Client: What surface of the target does this nanobody cover?

Consultant: A mostly helical patch, with adjoining loops, on a carrier domain-containing protein from Actinomycetes.

Client: Here is the target: MADDSEFRNPMDALVVGSVRTLTGNPGIGLDDNFFDVGGNSIVAIRLARTLSEELGTGRDVRVVFRNPVLRDLSEALGGQAAARAESPGRETS

And the starting binder: QLQLVESGGGLVQAGGSMRLSCAASRNPEYERVGWHRQAPGKQRELVAKILGDRTVYADSVKGRFTISRDNTKNTVYLQMNSLKVEDTAVYYCAAKDLLGGEEYWGQGTQVTVSS

In silico complex, binder last:
């Protein structure tokens, strides 16, 4: 069973839940690679749409391709950005 | 299992303000919580939603409505300002379990805006 106790913020739940829905695979967790668990380019486009709708942001499919491990994708979307105390005034994906 | 109870609805004159509350039986930390409304003869529509610190509003309510949460009280609020007659509807609190896909709905609270 996927270990939901590892979810530390709602971005983790959004990312994992969205991929589970799009692939039909309820066993997907944060350490899975999107492309190893039923993801492909078409599903990535659908995932970017889902994330844009839920977060109120522009659709950016590139963030999915750059961050195929779901934990990394969640962090790139801003789920754990506080730990990155880097250059003030500019955010990176 | 998550239970949601709305309160705060009633009658208000146009231009007025009202705050709705949605009390949750537990902290809905990993659920997307939102307010929906259904006017007579219309389909239910999203009004506002909140996930963590992220909020999204329907265009028709931007600038007038504010969704917020108080995790210490397991409560989500909808502050409605500058109310219009077309805001008249039954308002529902809803939460979506983003992992399992289950949706939880309150019973609804009537908001009536009179001119």

How do they meet?

Consultant: Numbering runs sequentially along each chain, without an antibody scheme. The binder's Y30, L51, L98 and L99 cover the target between F7 and V16. Binder R32 and K49 form salt bridges with target E54, while binder R54 reaches target L55 and L77. Every structure and binding effect here comes from computation, not experiment.

Client: Should I expect L99→D in CDR3 to leave binding intact, or change it?

Consultant: Expect a large change for the worse. Leucine rests against target F7, A13 and V16, whereas the aspartate variant has no reliable pose. Burying a charge on that greasy patch is probably costly. The start remains the incumbent, our best design so far.

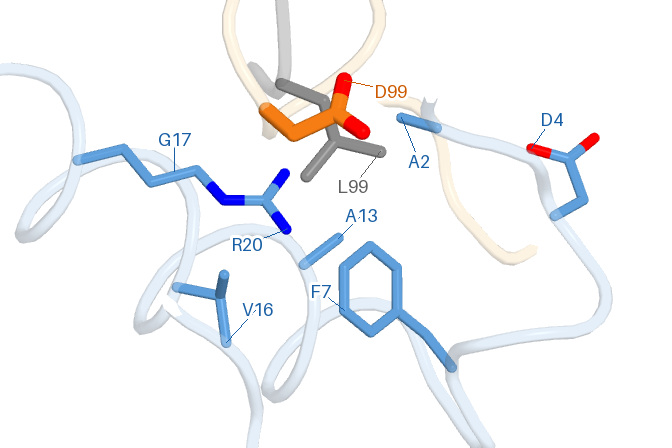
L99→D, with the old side chain gray, the new one orange, and target residues including F7, A13 and V16 blue. Throughout, dashed lines are the polar contacts of just the one model drawn; the text follows the consensus of the predictions, so the two can differ.

Client: Does the variant with R54→V and L98→Y lose affinity?

Consultant: No, it gains predicted affinity and becomes the incumbent. In CDR2, valine gives up arginine's hydrogen bond to the target's L77 backbone and only grazes the surface. In CDR3, tyrosine keeps leucine's contacts with target A13 and L14 and adds a hydrogen bond to E54. Neither mutation can be credited alone.

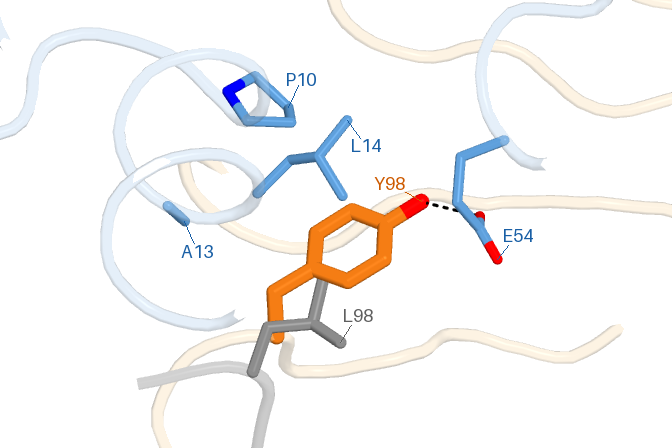
L98→Y beside target A13, L14 and E54.

Client: Is Y98→R likely to gain or lose affinity?

Consultant: Likely to lose a great deal. Tyrosine lies across target A13, L14 and E54; with arginine, no dependable complex emerges. Its charge may suit the acid but not the nonpolar neighbours.

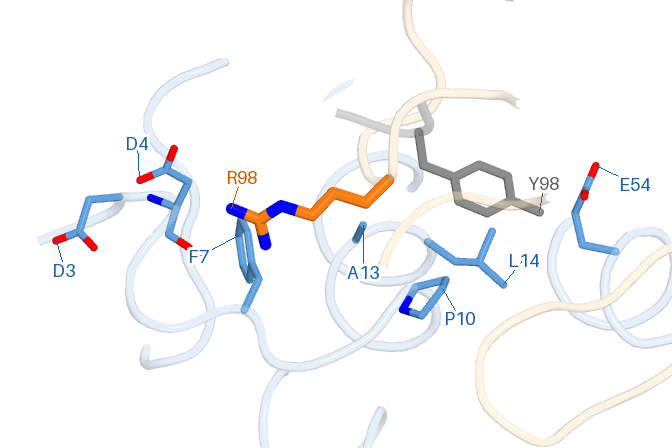
Y98→R overlaid on the earlier pose, near target A13, L14 and E54.

Client: Were the binder to carry K49→H, L51→V, V54→R and Y98→L, how would it fare?

Consultant: Likely better than the incumbent, which it replaces. H49 loses lysine's salt bridge to target E54 but keeps the packing and backbone hydrogen bond. Position 51 shifts from target P10, M11 and L14 to L55. R54 regains the target's L77 backbone, and L98 trades target E54 for P10. The individual contributions aren't separated here.

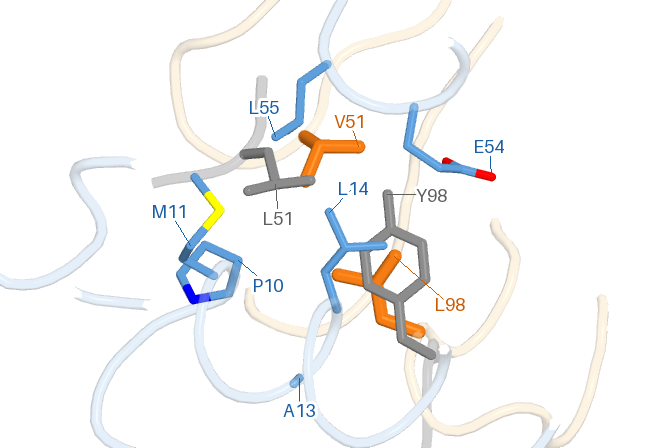
Y98→L and L51→V among target P10, A13, L14 and L55.

Client: Give a verdict on R32→I: tighter, looser or the same?

Consultant: Far looser, by prediction. Isoleucine cannot replace this CDR1 arginine's salt bridge to target E54, and the binder's placement becomes uncertain. The charge pair seems to help anchor this design.

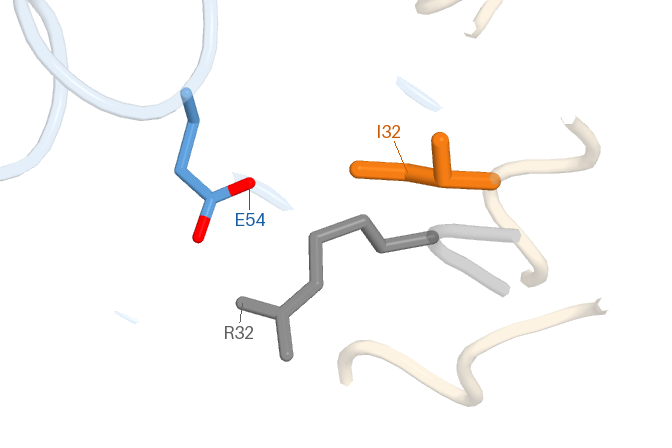
R32→I beside target E54.

Client: Is L98→H better, worse or the same as the incumbent?

Consultant: Worse, as modelled. Histidine keeps target L14 and hydrogen-bonds to E54, but lets go of P10 and A13. The polar bond apparently doesn't repay the lost nonpolar packing.

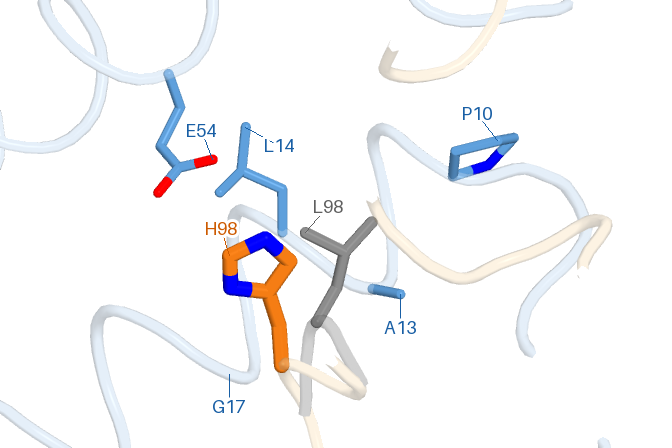
L98→H near target P10, A13, L14 and E54.

Client: Should I expect R32→T to change binding?

Consultant: Yes, predicted binding falls sharply. Short, neutral threonine makes no lasting target contact, so the bridge to E54 disappears. Elsewhere, binder L99 loses target V16, while binder V56 picks up target G56. Arginine's reach and charge again appear useful.

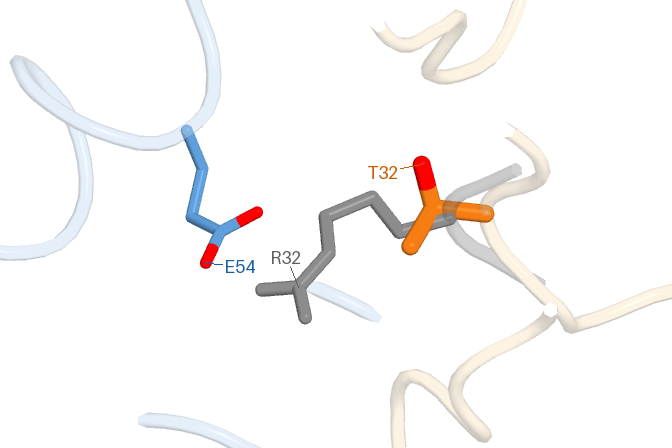
R32→T beside target E54.

Client: Does E31→F cost affinity?

Consultant: No, computed affinity rises, making this the incumbent. Neither side chain at this CDR1 position steadily touches the target. Neighbouring R32 gains packing against target E54, so the effect may be indirect, but the contacts don't settle it.

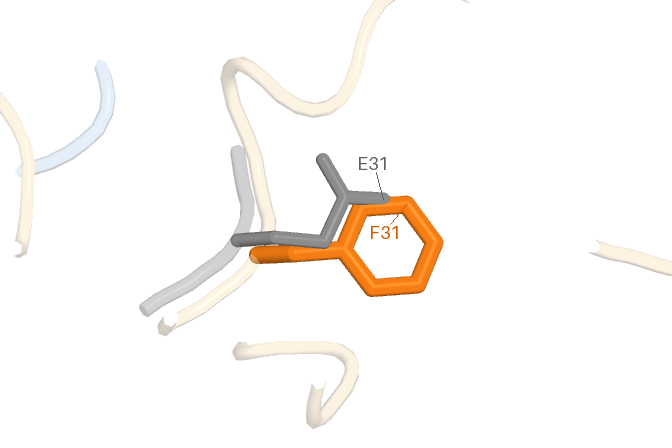
E31→F, with no target residue close enough to draw.

Client: Assess L98→I: a gain or a loss?

Consultant: A large predicted loss. Isoleucine retains target A13 and L14 but misses P10. That seems little for such a drop, though branching nearer the backbone may fit poorly. Hydrophobicity alone is apparently not enough.

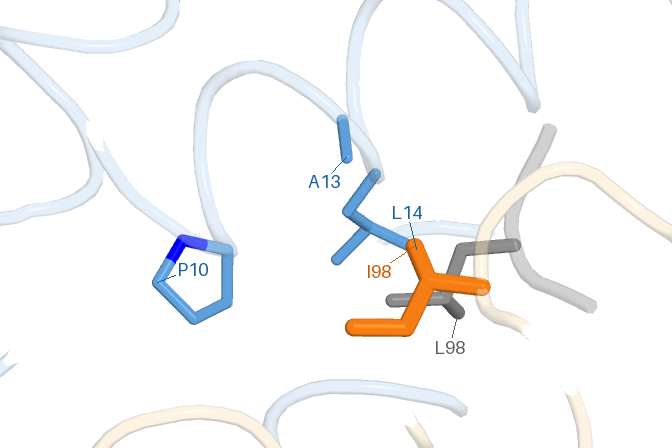
L98→I against target P10, A13 and L14.

Client: How would the binder fare with R32→K, V51→H, R54→Y and L98→T?

Consultant: Likely far worse than the incumbent, with no trustworthy pose. The mutations replace the arginines bonded to target E54 and L77, a lightly touching valine, and the leucine covering target P10, A13 and L14. No single one can be blamed.

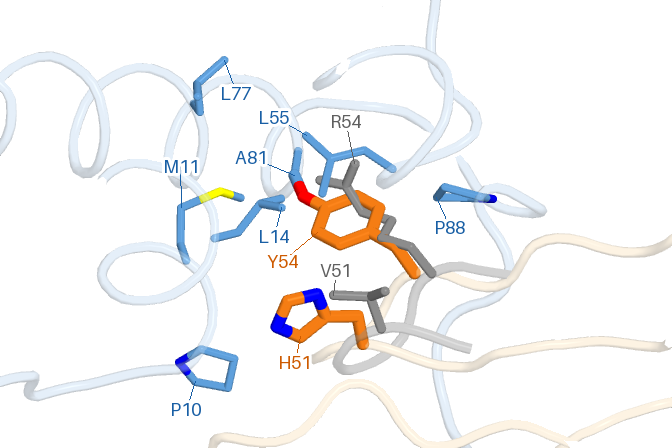
R54→Y and V51→H near target L14, L55 and L77.

Client: Tighter, looser or the same with E29→R and V56→Q?

Consultant: Much looser in the prediction. Binder E29 lies against target P10, and binder V56 against target L55. Reversing one's charge and making the other polar leaves no convincing complex; either could be responsible.

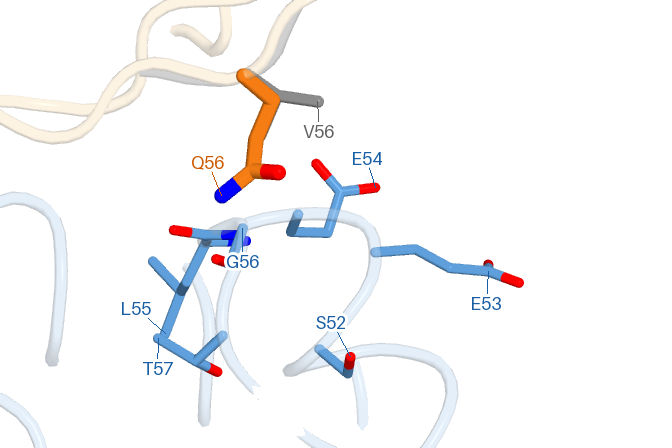
V56→Q overlaid on the earlier pose, near target E54, L55 and G56.

Client: Is G100→T better, worse or the same?

Consultant: Predicted to be better, so it becomes the incumbent. Neither residue holds a target contact, but binder K96 gains a salt bridge to target E54. Meanwhile, binder R32 and L99 lose packing on target E54 and A13, respectively. Replacing flexible glycine may steady CDR3 in a useful shape.

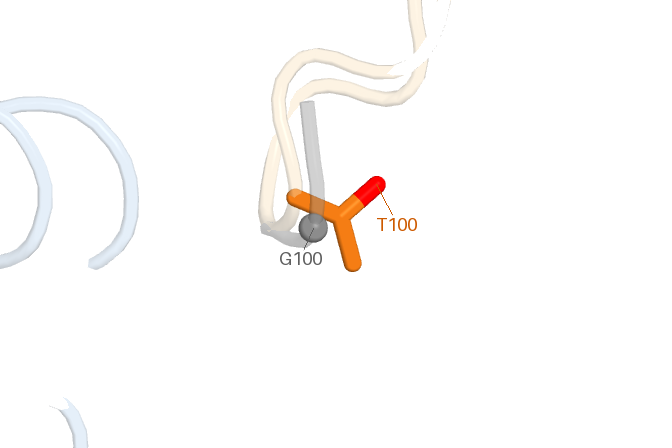
G100→T, with no target residue near enough to show.

Client: Would V56→Y leave binding intact?

Consultant: No, expect it to weaken greatly. Valine sits against target L55, while tyrosine meets target G56 instead. The ring may be too bulky to keep that hydrophobic contact, and glycine offers little surface in exchange.

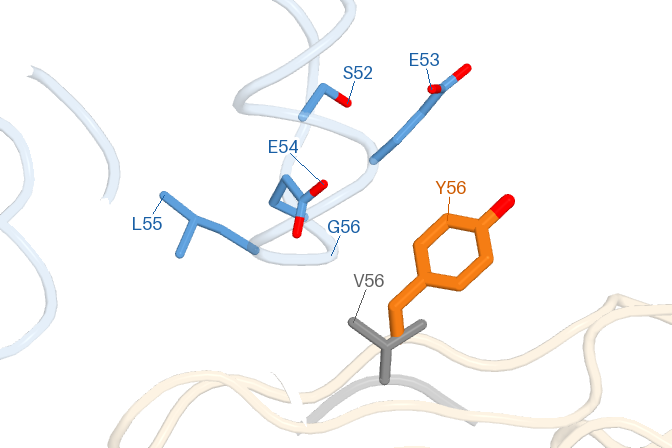
V56→Y beside target L55 and G56.

Client: Does combining Y30→V, V51→K, R54→V and L98→I lose affinity?

Consultant: Yes, the predicted loss is large, and the pose is unresolved. Valine side chains cannot hydrogen-bond, and Y30 and R54 bond to the target backbone at F7, N9 and L77. Lysine brings charge toward target L55, and L98→I already fares badly alone. Several penalties may combine.

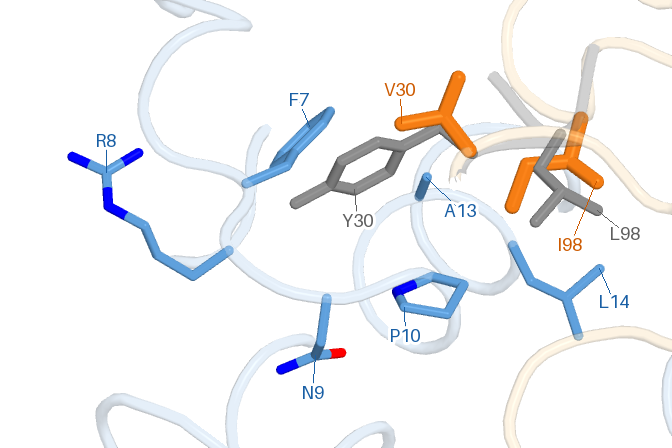
Y30→V and L98→I overlaid on the earlier pose, near target F7, N9, P10 and L14.

Client: Is H49→K likely to gain or lose affinity?

Consultant: Likely to lose it. Lysine forms a salt bridge with target E54 and moves the backbone hydrogen bond to E53. However, binder K96 loses its own bridge to E54, and binder V51 and V56 leave target L55. Histidine seems to accommodate those neighbours better.

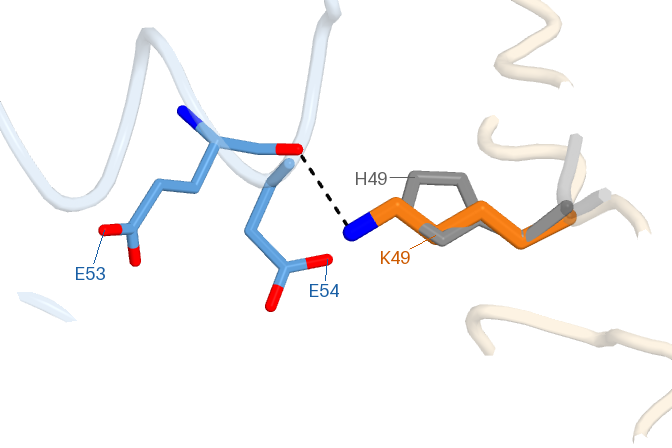
H49→K beside target E53 and E54.

Client: With E29→R, H49→Y, V56→A and L99→W, how would it compare with the incumbent?

Consultant: Likely far worse. The first three positions normally touch target P10, E54 and L55, while L99 nestles among target D4, F7, V16 and R20. Tryptophan might crowd that site, but without a credible pose the cause stays open.

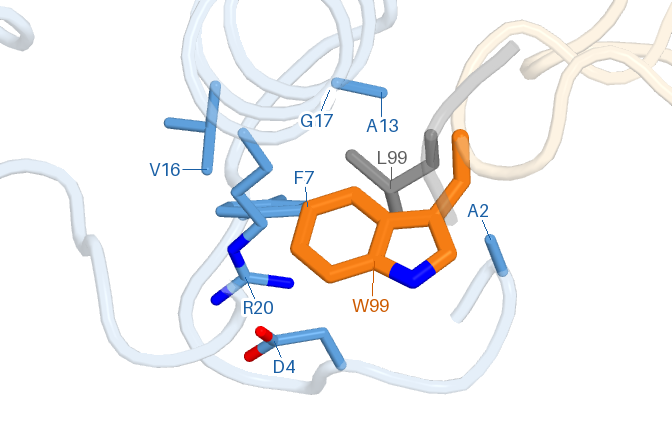
L99→W among target D4, F7, V16 and R20.

Client: Your verdict on Y30→F with R32→I?

Consultant: Looser, as computed. Phenylalanine still packs but, lacking the hydroxyl, loses the hydrogen bonds to the target's F7 and N9 backbone. Isoleucine touches target E54 without a salt bridge, and binder V51 leaves target L55. Unlike with R32→I alone, a pose survives, perhaps because binder K96 now also pairs with E54.

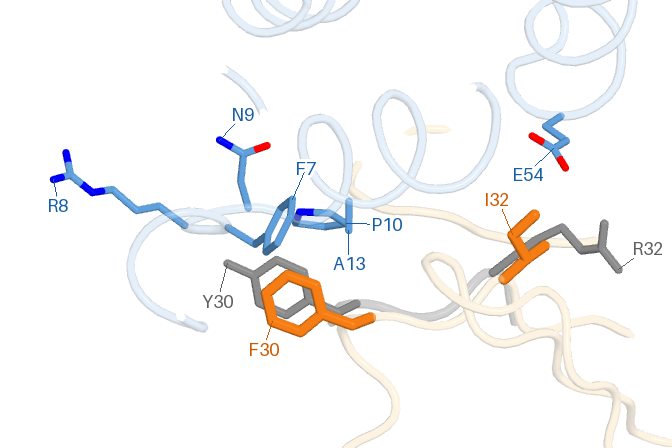
Y30→F and R32→I near target F7, N9 and E54.

Client: Which design comes out best overall?

Consultant: The one carrying E31→F, K49→H, L51→V and G100→T: QLQLVESGGGLVQAGGSMRLSCAASRNPEYFRVGWHRQAPGKQRELVAHIVGDRTVYADSVKGRFTISRDNTKNTVYLQMNSLKVEDTAVYYCAAKDLLTGEEYWGQGTQVTVSS

It is predicted to bind far better than the start, with a confidently modelled interface.

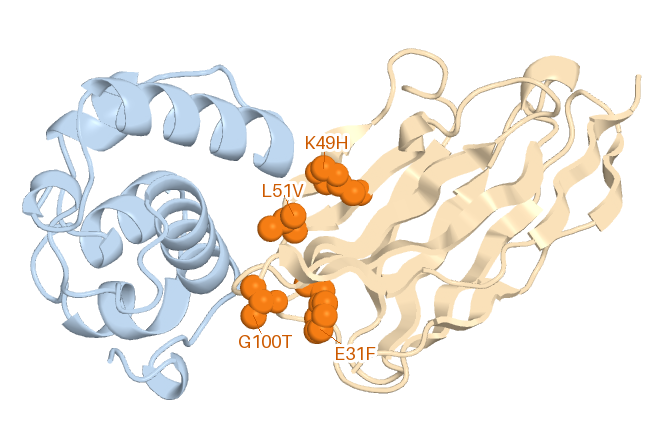
The final complex, with the target pale blue, the binder pale orange and side chains differing from the start as orange spheres.

Client: So what does this target want from a binder?

Consultant: The predictions favor leucines at binder positions 98 and 99 on the nonpolar face from target F7 to V16, with binder Y30 bonding to the nearby backbone. Around target E54, they favor positive R32 and K96 alongside H49. Target L55 suits the binder's compact V51 and V56, with R54 reaching the target's L77 backbone. Binder F31 and T100 appear to help indirectly.

They argue against charge at 99, arginine, histidine or isoleucine at 98, a bulky ring at 56, and short neutral residues at 32. A new polar bond to target E54 is no guarantee of improvement when existing packing is lost with it.